The binder covers a patch centered on one helix of the target, a DUF5655 domain-containing protein from Microvirga. That helix offers a run of nonpolar side chains, bordered by loops and charged residues. Every structure and outcome described here is computed, not measured in an assay.

Target sequence: MSHLRAICATDAVCPEFNPDWIEQKIIRAYVQLAAGPDYLETTRTVTVARLGSFEINLTEDIEAAMAGLPRFWLKLRSRTNDAEIDSIGWHEFDEDELAAAVAFVWEVAHRLQTLH

Starting binder: NNDAGLSPEERERKERRELVQAMRDAIPIWRRIIAKNRAAIAASGDGGEIARLQRQIAHFQHIIRFFQRLIVKFQ

Backbone model:
């Protein structure tokens, strides 16, 4: 019940799945990254949502940031194949990146619904 | 975490409050990191290290400002 459902991405229209819900899930994941106990020294990943057999994860990649590459990554992963399918990266994470992240998740969810 | 018996609306309000509190709790942590980086800059003679630490400070300041705006949005 406390995880009523991260995403209702299966057989039916999910009334809870909307851009505001997506935004809150992404913000919650970002806060978990930023407020976590090892925020300075390690690459960390938090699950934003699960969409059937797929998982959307937010990663803060400290090694990439030190190398001048994007620090934040939103990644679509197949749980069945244990494989990354798609990703988008940003050097910073504020309102612009949040909007792009919402759009990424929305597009992924729509794409997965049509693959029934 | 006790979500049993909460309506969907009650659960959303609880989660929103918890999110706001987590952001409020995080800001002092980021401020301490900035202070540590400033001390490291003051002790450093390496221009490369100083530049890296300055970029980290700017990054953490950006996070603090973003959290402050999110807190306003969600409180």
């Amino acid at each position: 019940m406390s995880h009523l459902r991260a995403i209702c991405a299966t057989d039916a229209v999910c009334p809870e799945f909307n851009p505001d819900w997506i935004e809150q899930k992404i913000i919650r994941a970002y806060v978990q990254l930023a407020a976590g106990p090892d925020y300075l020294e390690t690459t960390r990943t938090v699950t934003v949502a699960r969409l059937g057999s797929f998982e959307i994860n937010l990663t803060e990649d400290i090694e990439a940031a030190m190398a001048g590459l994007p620090r934040f990554w939103l990644k679509l992963r197949s749980r069945t194949n244990d494989a990354e399918i798609d990703s988008i990266g940003w050097h910073e994470f504020d309102e612009d990146e949040l909007a792009a992240a919402v759009a990424f998740v929305w597009e992924v969810a729509h794409r997965l619904q049509t693959l029934h | 975490n006790n979500d049993a018996g909460l309506s969907p609306e009650e659960r959303e309000r609880k989660e929103r409050r918890e999110l706001v509190q987590a952001m409020r709790d995080a800001i002092p942590i980021w401020r301490r990191i900035i202070a540590k980086n400033r001390a490291a800059i003051a002790a450093s003679g390496d221009g490369g290290e100083i530049a890296r630490l300055q970029r980290q400070i700017a990054h953490f300041q950006h996070i603090i400002r973003f959290f402050q705006r999110l807190i306003v949005k969600f409180q």

The binder lays two helices across target Ile27, Tyr30, Val31 and Ala34. Each round changes a binder residue in the current lead, the best design so far, and is judged against that lead.

## Round 1: Position 33

With isoleucine 33 changed to tryptophan, predicted binding affinity holds steady. Ile33, on the binder's first helix, rests against Tyr39 in a target loop, whereas the larger tryptophan meets neighboring target Leu40. One nonpolar contact appears to substitute for another, and the starting design remains the current lead.

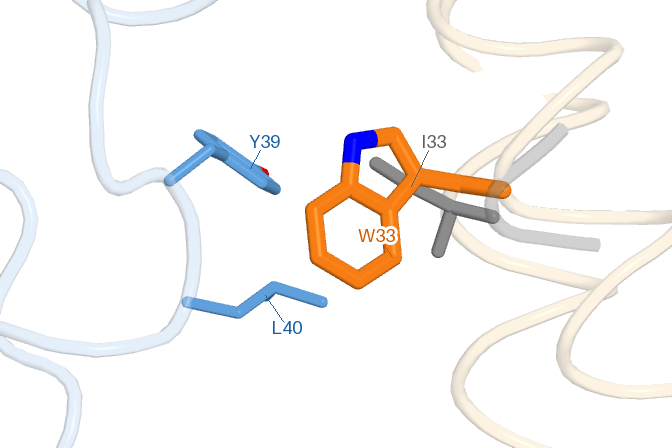
Isoleucine 33 (gray) to tryptophan (orange), with target Tyr39 and Leu40 in blue. Each close-up shows one of several predicted models, with close polar atoms joined by dashes; a bond that most other predictions lack is treated as absent in the text.

## Round 2: Position 69

For arginine 69 to aspartate, the predicted binding outlook is negative. Arg69, on the second helix, forms a salt bridge with target Glu95. Aspartate keeps no steady contact, and binder Ile33 also loses target Tyr39. A short, negative side chain probably suits this acidic part of the target poorly, and arginine stays.

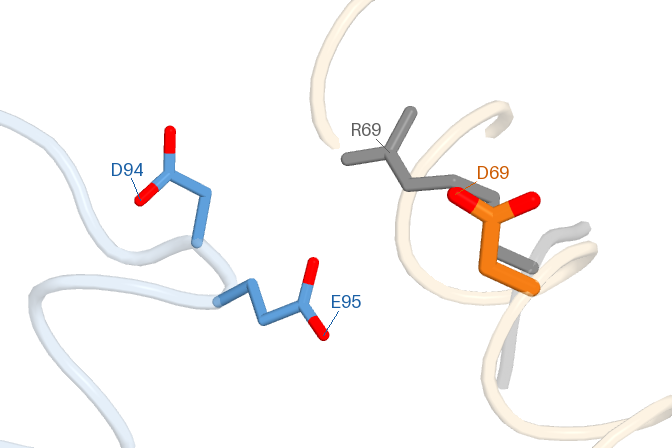
Arginine 69 to aspartate, with target Asp94 and Glu95.

## Round 3: Position 19

Changing leucine 19 to lysine loosens the modelled grip on the target. From the first helix, Leu19 nestles against target Ile27, Arg28 and Val31. Lysine retains only Ile27 of these and adds a hydrogen bond to target Gln24. That bond apparently cannot make up for leucine's close fit, so the change is dropped.

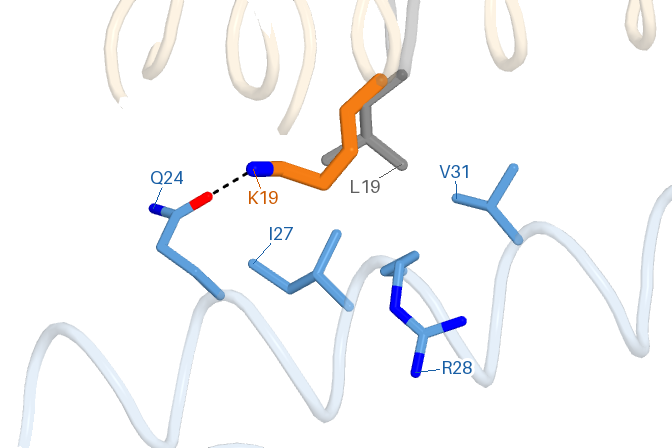
Leucine 19 to lysine, with target Gln24, Ile27, Arg28 and Val31.

## Round 4: Position 70

For leucine 70 to phenylalanine, computed affinity declines. At this second-helix position both side chains touch target Ile27, and the ring also reaches target Leu98. Binder Glu12 and Arg69 gain polar contacts with target Gln24 and Asp94, respectively, while binder Phe66 loses target Glu95. The ring may crowd its neighbor, but the contacts do not clearly explain the decline. Leucine is retained.

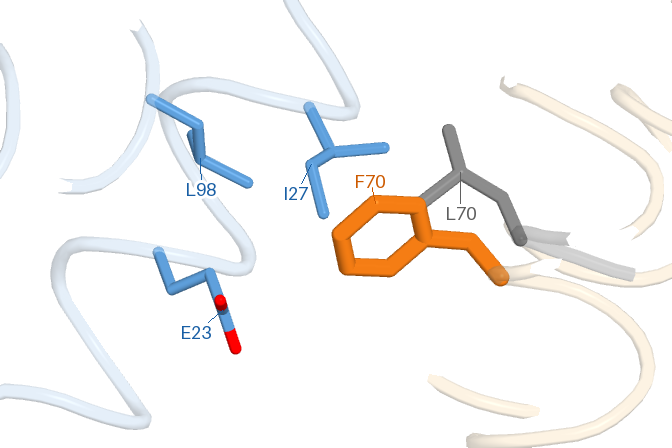
Leucine 70 to phenylalanine, with target Glu23, Ile27 and Leu98.

## Round 5: Position 33

Isoleucine 33 to arginine has a positive predicted effect on binding. Where isoleucine leans on target Tyr39, arginine hydrogen-bonds to the backbone of target Ala34 and Gly36, where the helix gives way to a loop. Carbonyl oxygens at the end of a helix often lack partners, and arginine is a long, positively charged donor. This may explain why it helps where tryptophan's bulk does not. The variant becomes the current lead.

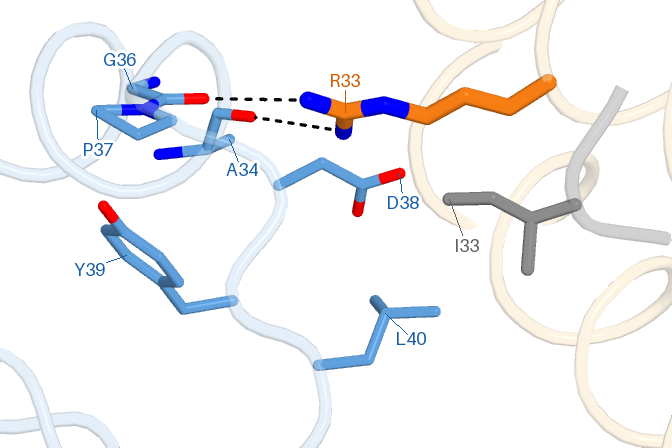
Isoleucine 33 to arginine, with target Ala34 and Gly36 through Leu40.

## Round 6: Position 15

With glutamate 15 changed to arginine, the predicted grip is tighter than before. Glu15, on the first helix, makes a backbone hydrogen bond with target Arg28. Arginine instead forms a salt bridge with target Glu16 and lies against target Trp21.

Elsewhere, binder Arg11 also pairs with Glu16, binder Glu12 hydrogen-bonds to target Gln24, and binder Arg33 reaches the backbone of target Ala35. Better charge matching and contact with an aromatic ring plausibly both contribute. Arg15 joins Arg33 in the current lead.

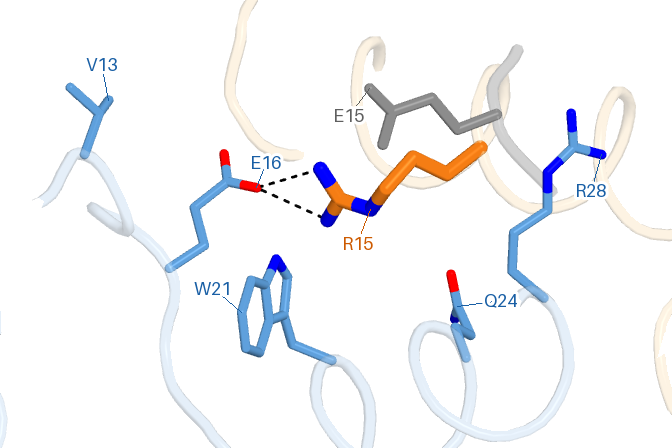
Glutamate 15 to arginine, with target Val13, Glu16, Trp21, Gln24 and Arg28.

## Round 7: Position 19

For leucine 19 to glutamine, predicted affinity falls sharply. In the current lead, Leu19 sits against target Gln24, Ile27 and Arg28. Glutamine hydrogen-bonds to the Gln24 backbone but lets go of Arg28. Among other shifts, binder Arg11 loses its salt bridge and binder Phe74 parts from target Gln24. As with lysine, a new hydrogen bond seems a poor exchange for leucine's fit, and Leu19 stays.

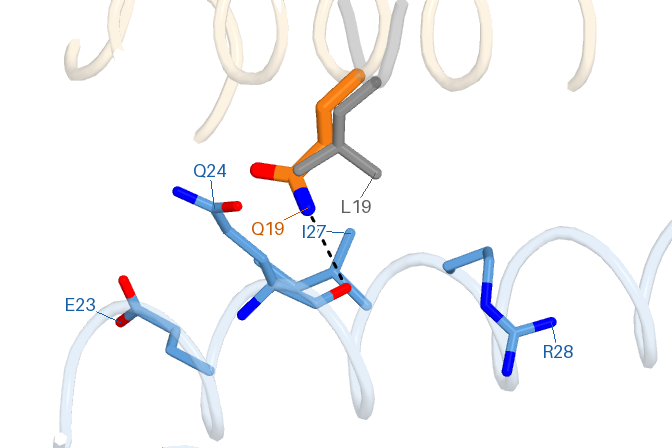
Leucine 19 to glutamine, with target Glu23, Gln24, Ile27 and Arg28.

## Round 8: Position 66

The computed binding outlook for phenylalanine 66 to histidine is unfavorable. Phe66, on the second helix, spans target Tyr30, Phe93, Asp94 and Glu95. Histidine still lies against Asp94 and hydrogen-bonds to the Phe93 backbone, but gives up the remaining packing. The smaller, more polar ring probably fills this site less well, even though binder His62 and Arg69 gain polar contacts with Asp94. Phenylalanine is kept.

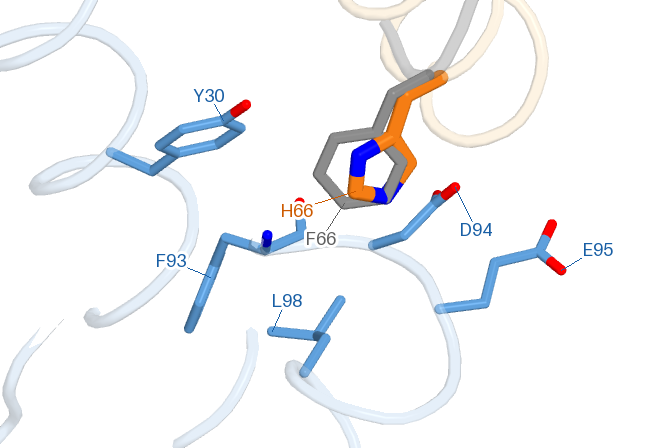
Phenylalanine 66 to histidine, with target Tyr30, Phe93, Asp94, Glu95 and Leu98.

## Round 9: Position 19

Leucine 19 to isoleucine leaves the modelled grip far looser. Isoleucine touches the same target residues, Gln24, Ile27 and Arg28, so the local contacts do not explain the loss. Farther away, binder Arg33 loses its bond to target Ala35 and comes near the like charge of target Arg44. Isoleucine branches closer to the backbone than leucine, which suggests that shape matters here as well as nonpolar character. The current lead keeps leucine.

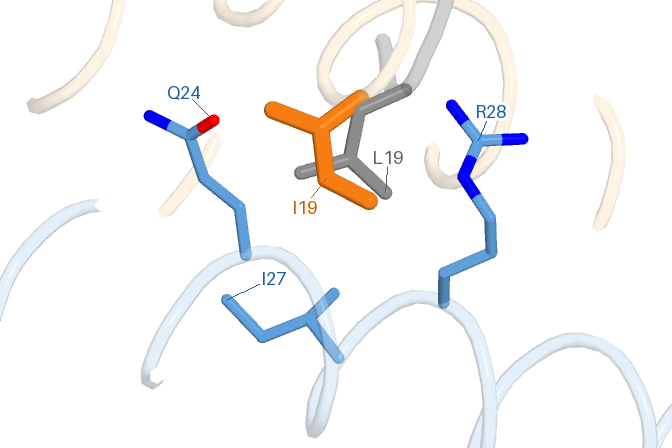
Leucine 19 to isoleucine, with target Gln24, Ile27 and Arg28.

## Round 10: Position 30

With tryptophan 30 changed to leucine, predicted affinity improves. Trp30, on the first helix, presses against target Ala34 and Tyr39, while leucine only grazes Ala34. The gains appear on the second helix, where binder His59 hydrogen-bonds to and rests on target Arg71, and binder Ile63 meets target Tyr30. Removing a bulky ring may let the binder settle more closely as a whole. Leu30 is carried forward.

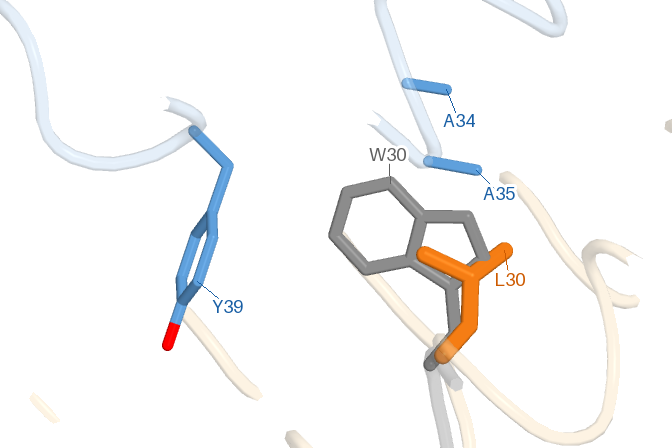
Tryptophan 30 to leucine, with target Ala34, Ala35 and Tyr39.

## Round 11: Position 67

For phenylalanine 67 to leucine, the predicted binding outlook is neutral. Phe67, on the second helix, covers target Tyr30, Val31 and Ala34, whereas leucine reaches only Tyr30. Meanwhile, binder Met23 meets target Ile27, and binder His62 hydrogen-bonds to the backbone of target Phe93. These gains may offset the lost coverage. The current lead is unchanged.

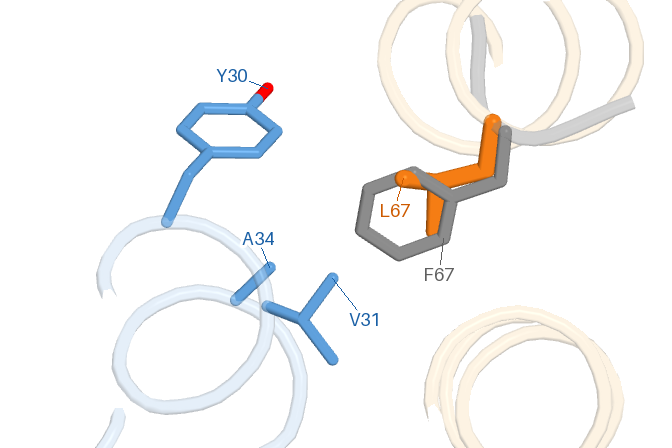
Phenylalanine 67 to leucine, with target Tyr30, Val31 and Ala34.

## Round 12: Position 59

Histidine 59 to tryptophan makes the computed grip neither tighter nor looser. Tryptophan gives up histidine's hydrogen bond to target Arg71 but lies against both Arg71 and Phe72 on that strand, while binder Ile63 loses target Tyr30. The broader ring seems roughly to repay what is lost, and histidine stays.

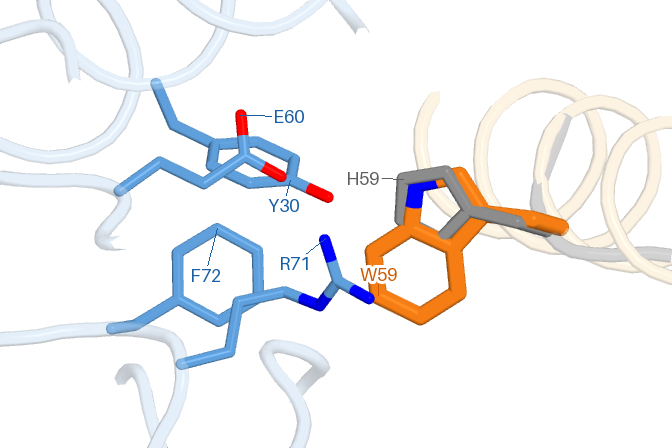
Histidine 59 to tryptophan, with target Tyr30, Glu60, Arg71 and Phe72.

## Round 13: Position 16

For arginine 16 to aspartate, expected affinity stays about level. Binder Arg16, on the first helix, only brushes target Gln24, and aspartate hydrogen-bonds to it. However, binder Glu12 loses its own bond to Gln24, and binder Arg15 separates from target Glu16 and Trp21. The contacts leave it unclear why these losses cost so little. The change is not adopted.

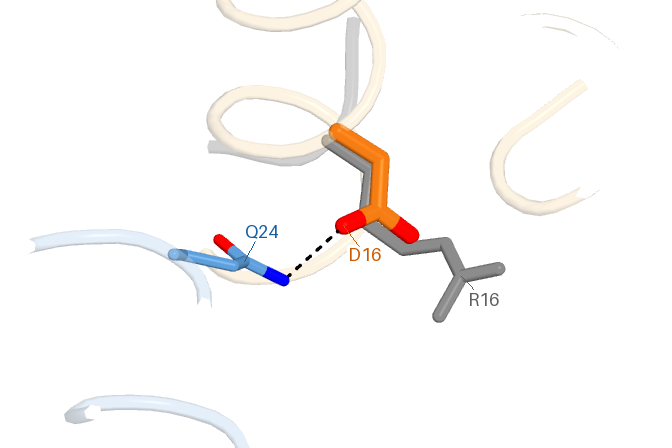
Arginine 16 to aspartate, with target Gln24.

## Round 14: Position 8

Proline 8 to glutamate is predicted to be neutral for binding. Pro8, near the start of the first helix, scarcely reaches target Glu16. Glutamate puts a like charge close to that residue, and binder Arg15 loses target Trp21. Water may screen the repulsion at this edge of the interface. Proline remains.

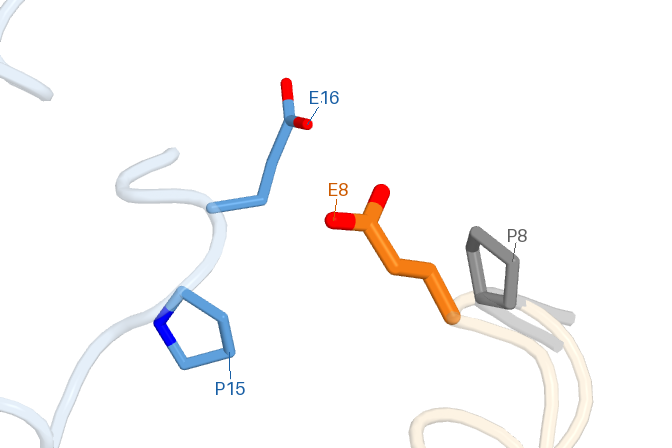
Proline 8 to glutamate, with target Pro15 and Glu16.

## Round 15: Position 62

With histidine 62 changed to lysine, the modelled grip is much as before. His62, on the second helix, rests on target Asp94, while lysine forms a salt bridge with target Glu92 in the same loop. Surface salt bridges often yield little because both charges already interact well with water, which may be the case here. The current lead keeps histidine.

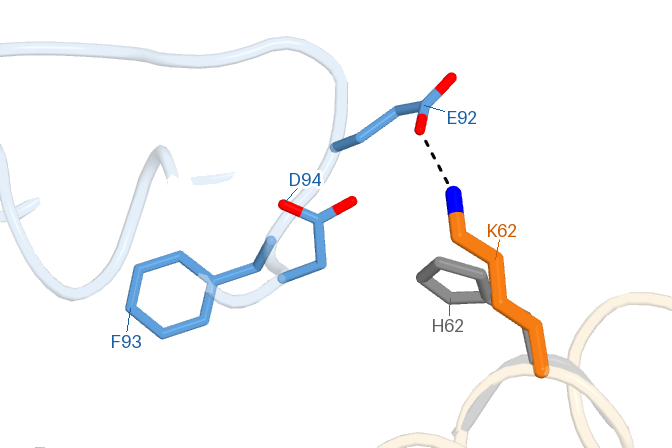
Histidine 62 to lysine, with target Glu92, Phe93 and Asp94.

## Round 16: Position 36

For lysine 36 to tyrosine, predicted affinity holds steady. Lys36, on the first helix, makes only glancing contact with target Tyr39, and tyrosine finds no lasting partner. The position probably lies too far toward the rim for either to matter, and lysine stays.

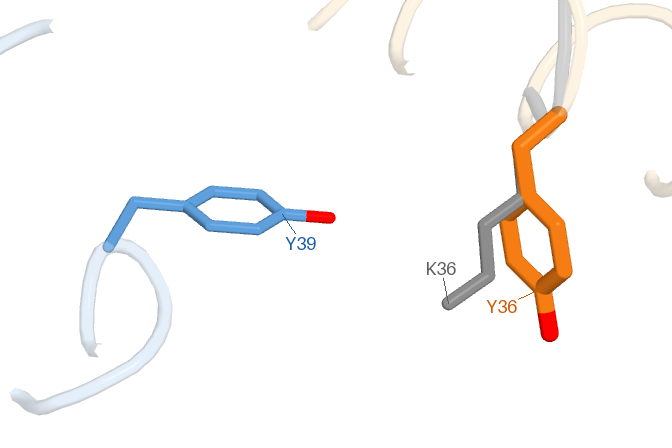
Lysine 36 to tyrosine, with target Tyr39.

## What the target wants

The best design overall is the lead from round 10, combining isoleucine 33 to arginine, glutamate 15 to arginine and tryptophan 30 to leucine. It ranks far above the start in predicted binding, and its interface is modelled with confidence.

Final binder: NNDAGLSPEERERKRRRELVQAMRDAIPILRRRIAKNRAAIAASGDGGEIARLQRQIAHFQHIIRFFQRLIVKFQ

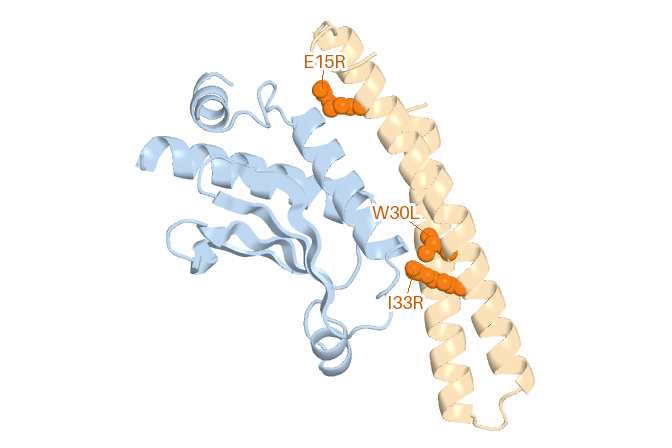
The final complex, with the target pale blue, the binder pale orange and side chains that differ from the start as orange spheres.

The predictions favor a closely fitted nonpolar center: binder Leu19 and Leu70 against target Ile27, and binder Phe66 between target Tyr30 and Phe93. Around it they favor arginine, at binder position 15 near target Glu16 and Trp21, at 33 beside the backbone of target Ala34 to Gly36, and at 69 opposite target Glu95. At binder position 30, leucine is preferred to the bulkier tryptophan.

They disfavor lysine, glutamine and even isoleucine at binder position 19, along with histidine at 66, aspartate at 69 and phenylalanine at 70. Binder positions 8, 16, 36, 59, 62 and 67 each tolerate the one alternative tried, without benefit. Overall, predicted binding is best served by preserving the central fit and placing long, positive side chains where acidic groups or backbone oxygens can receive them.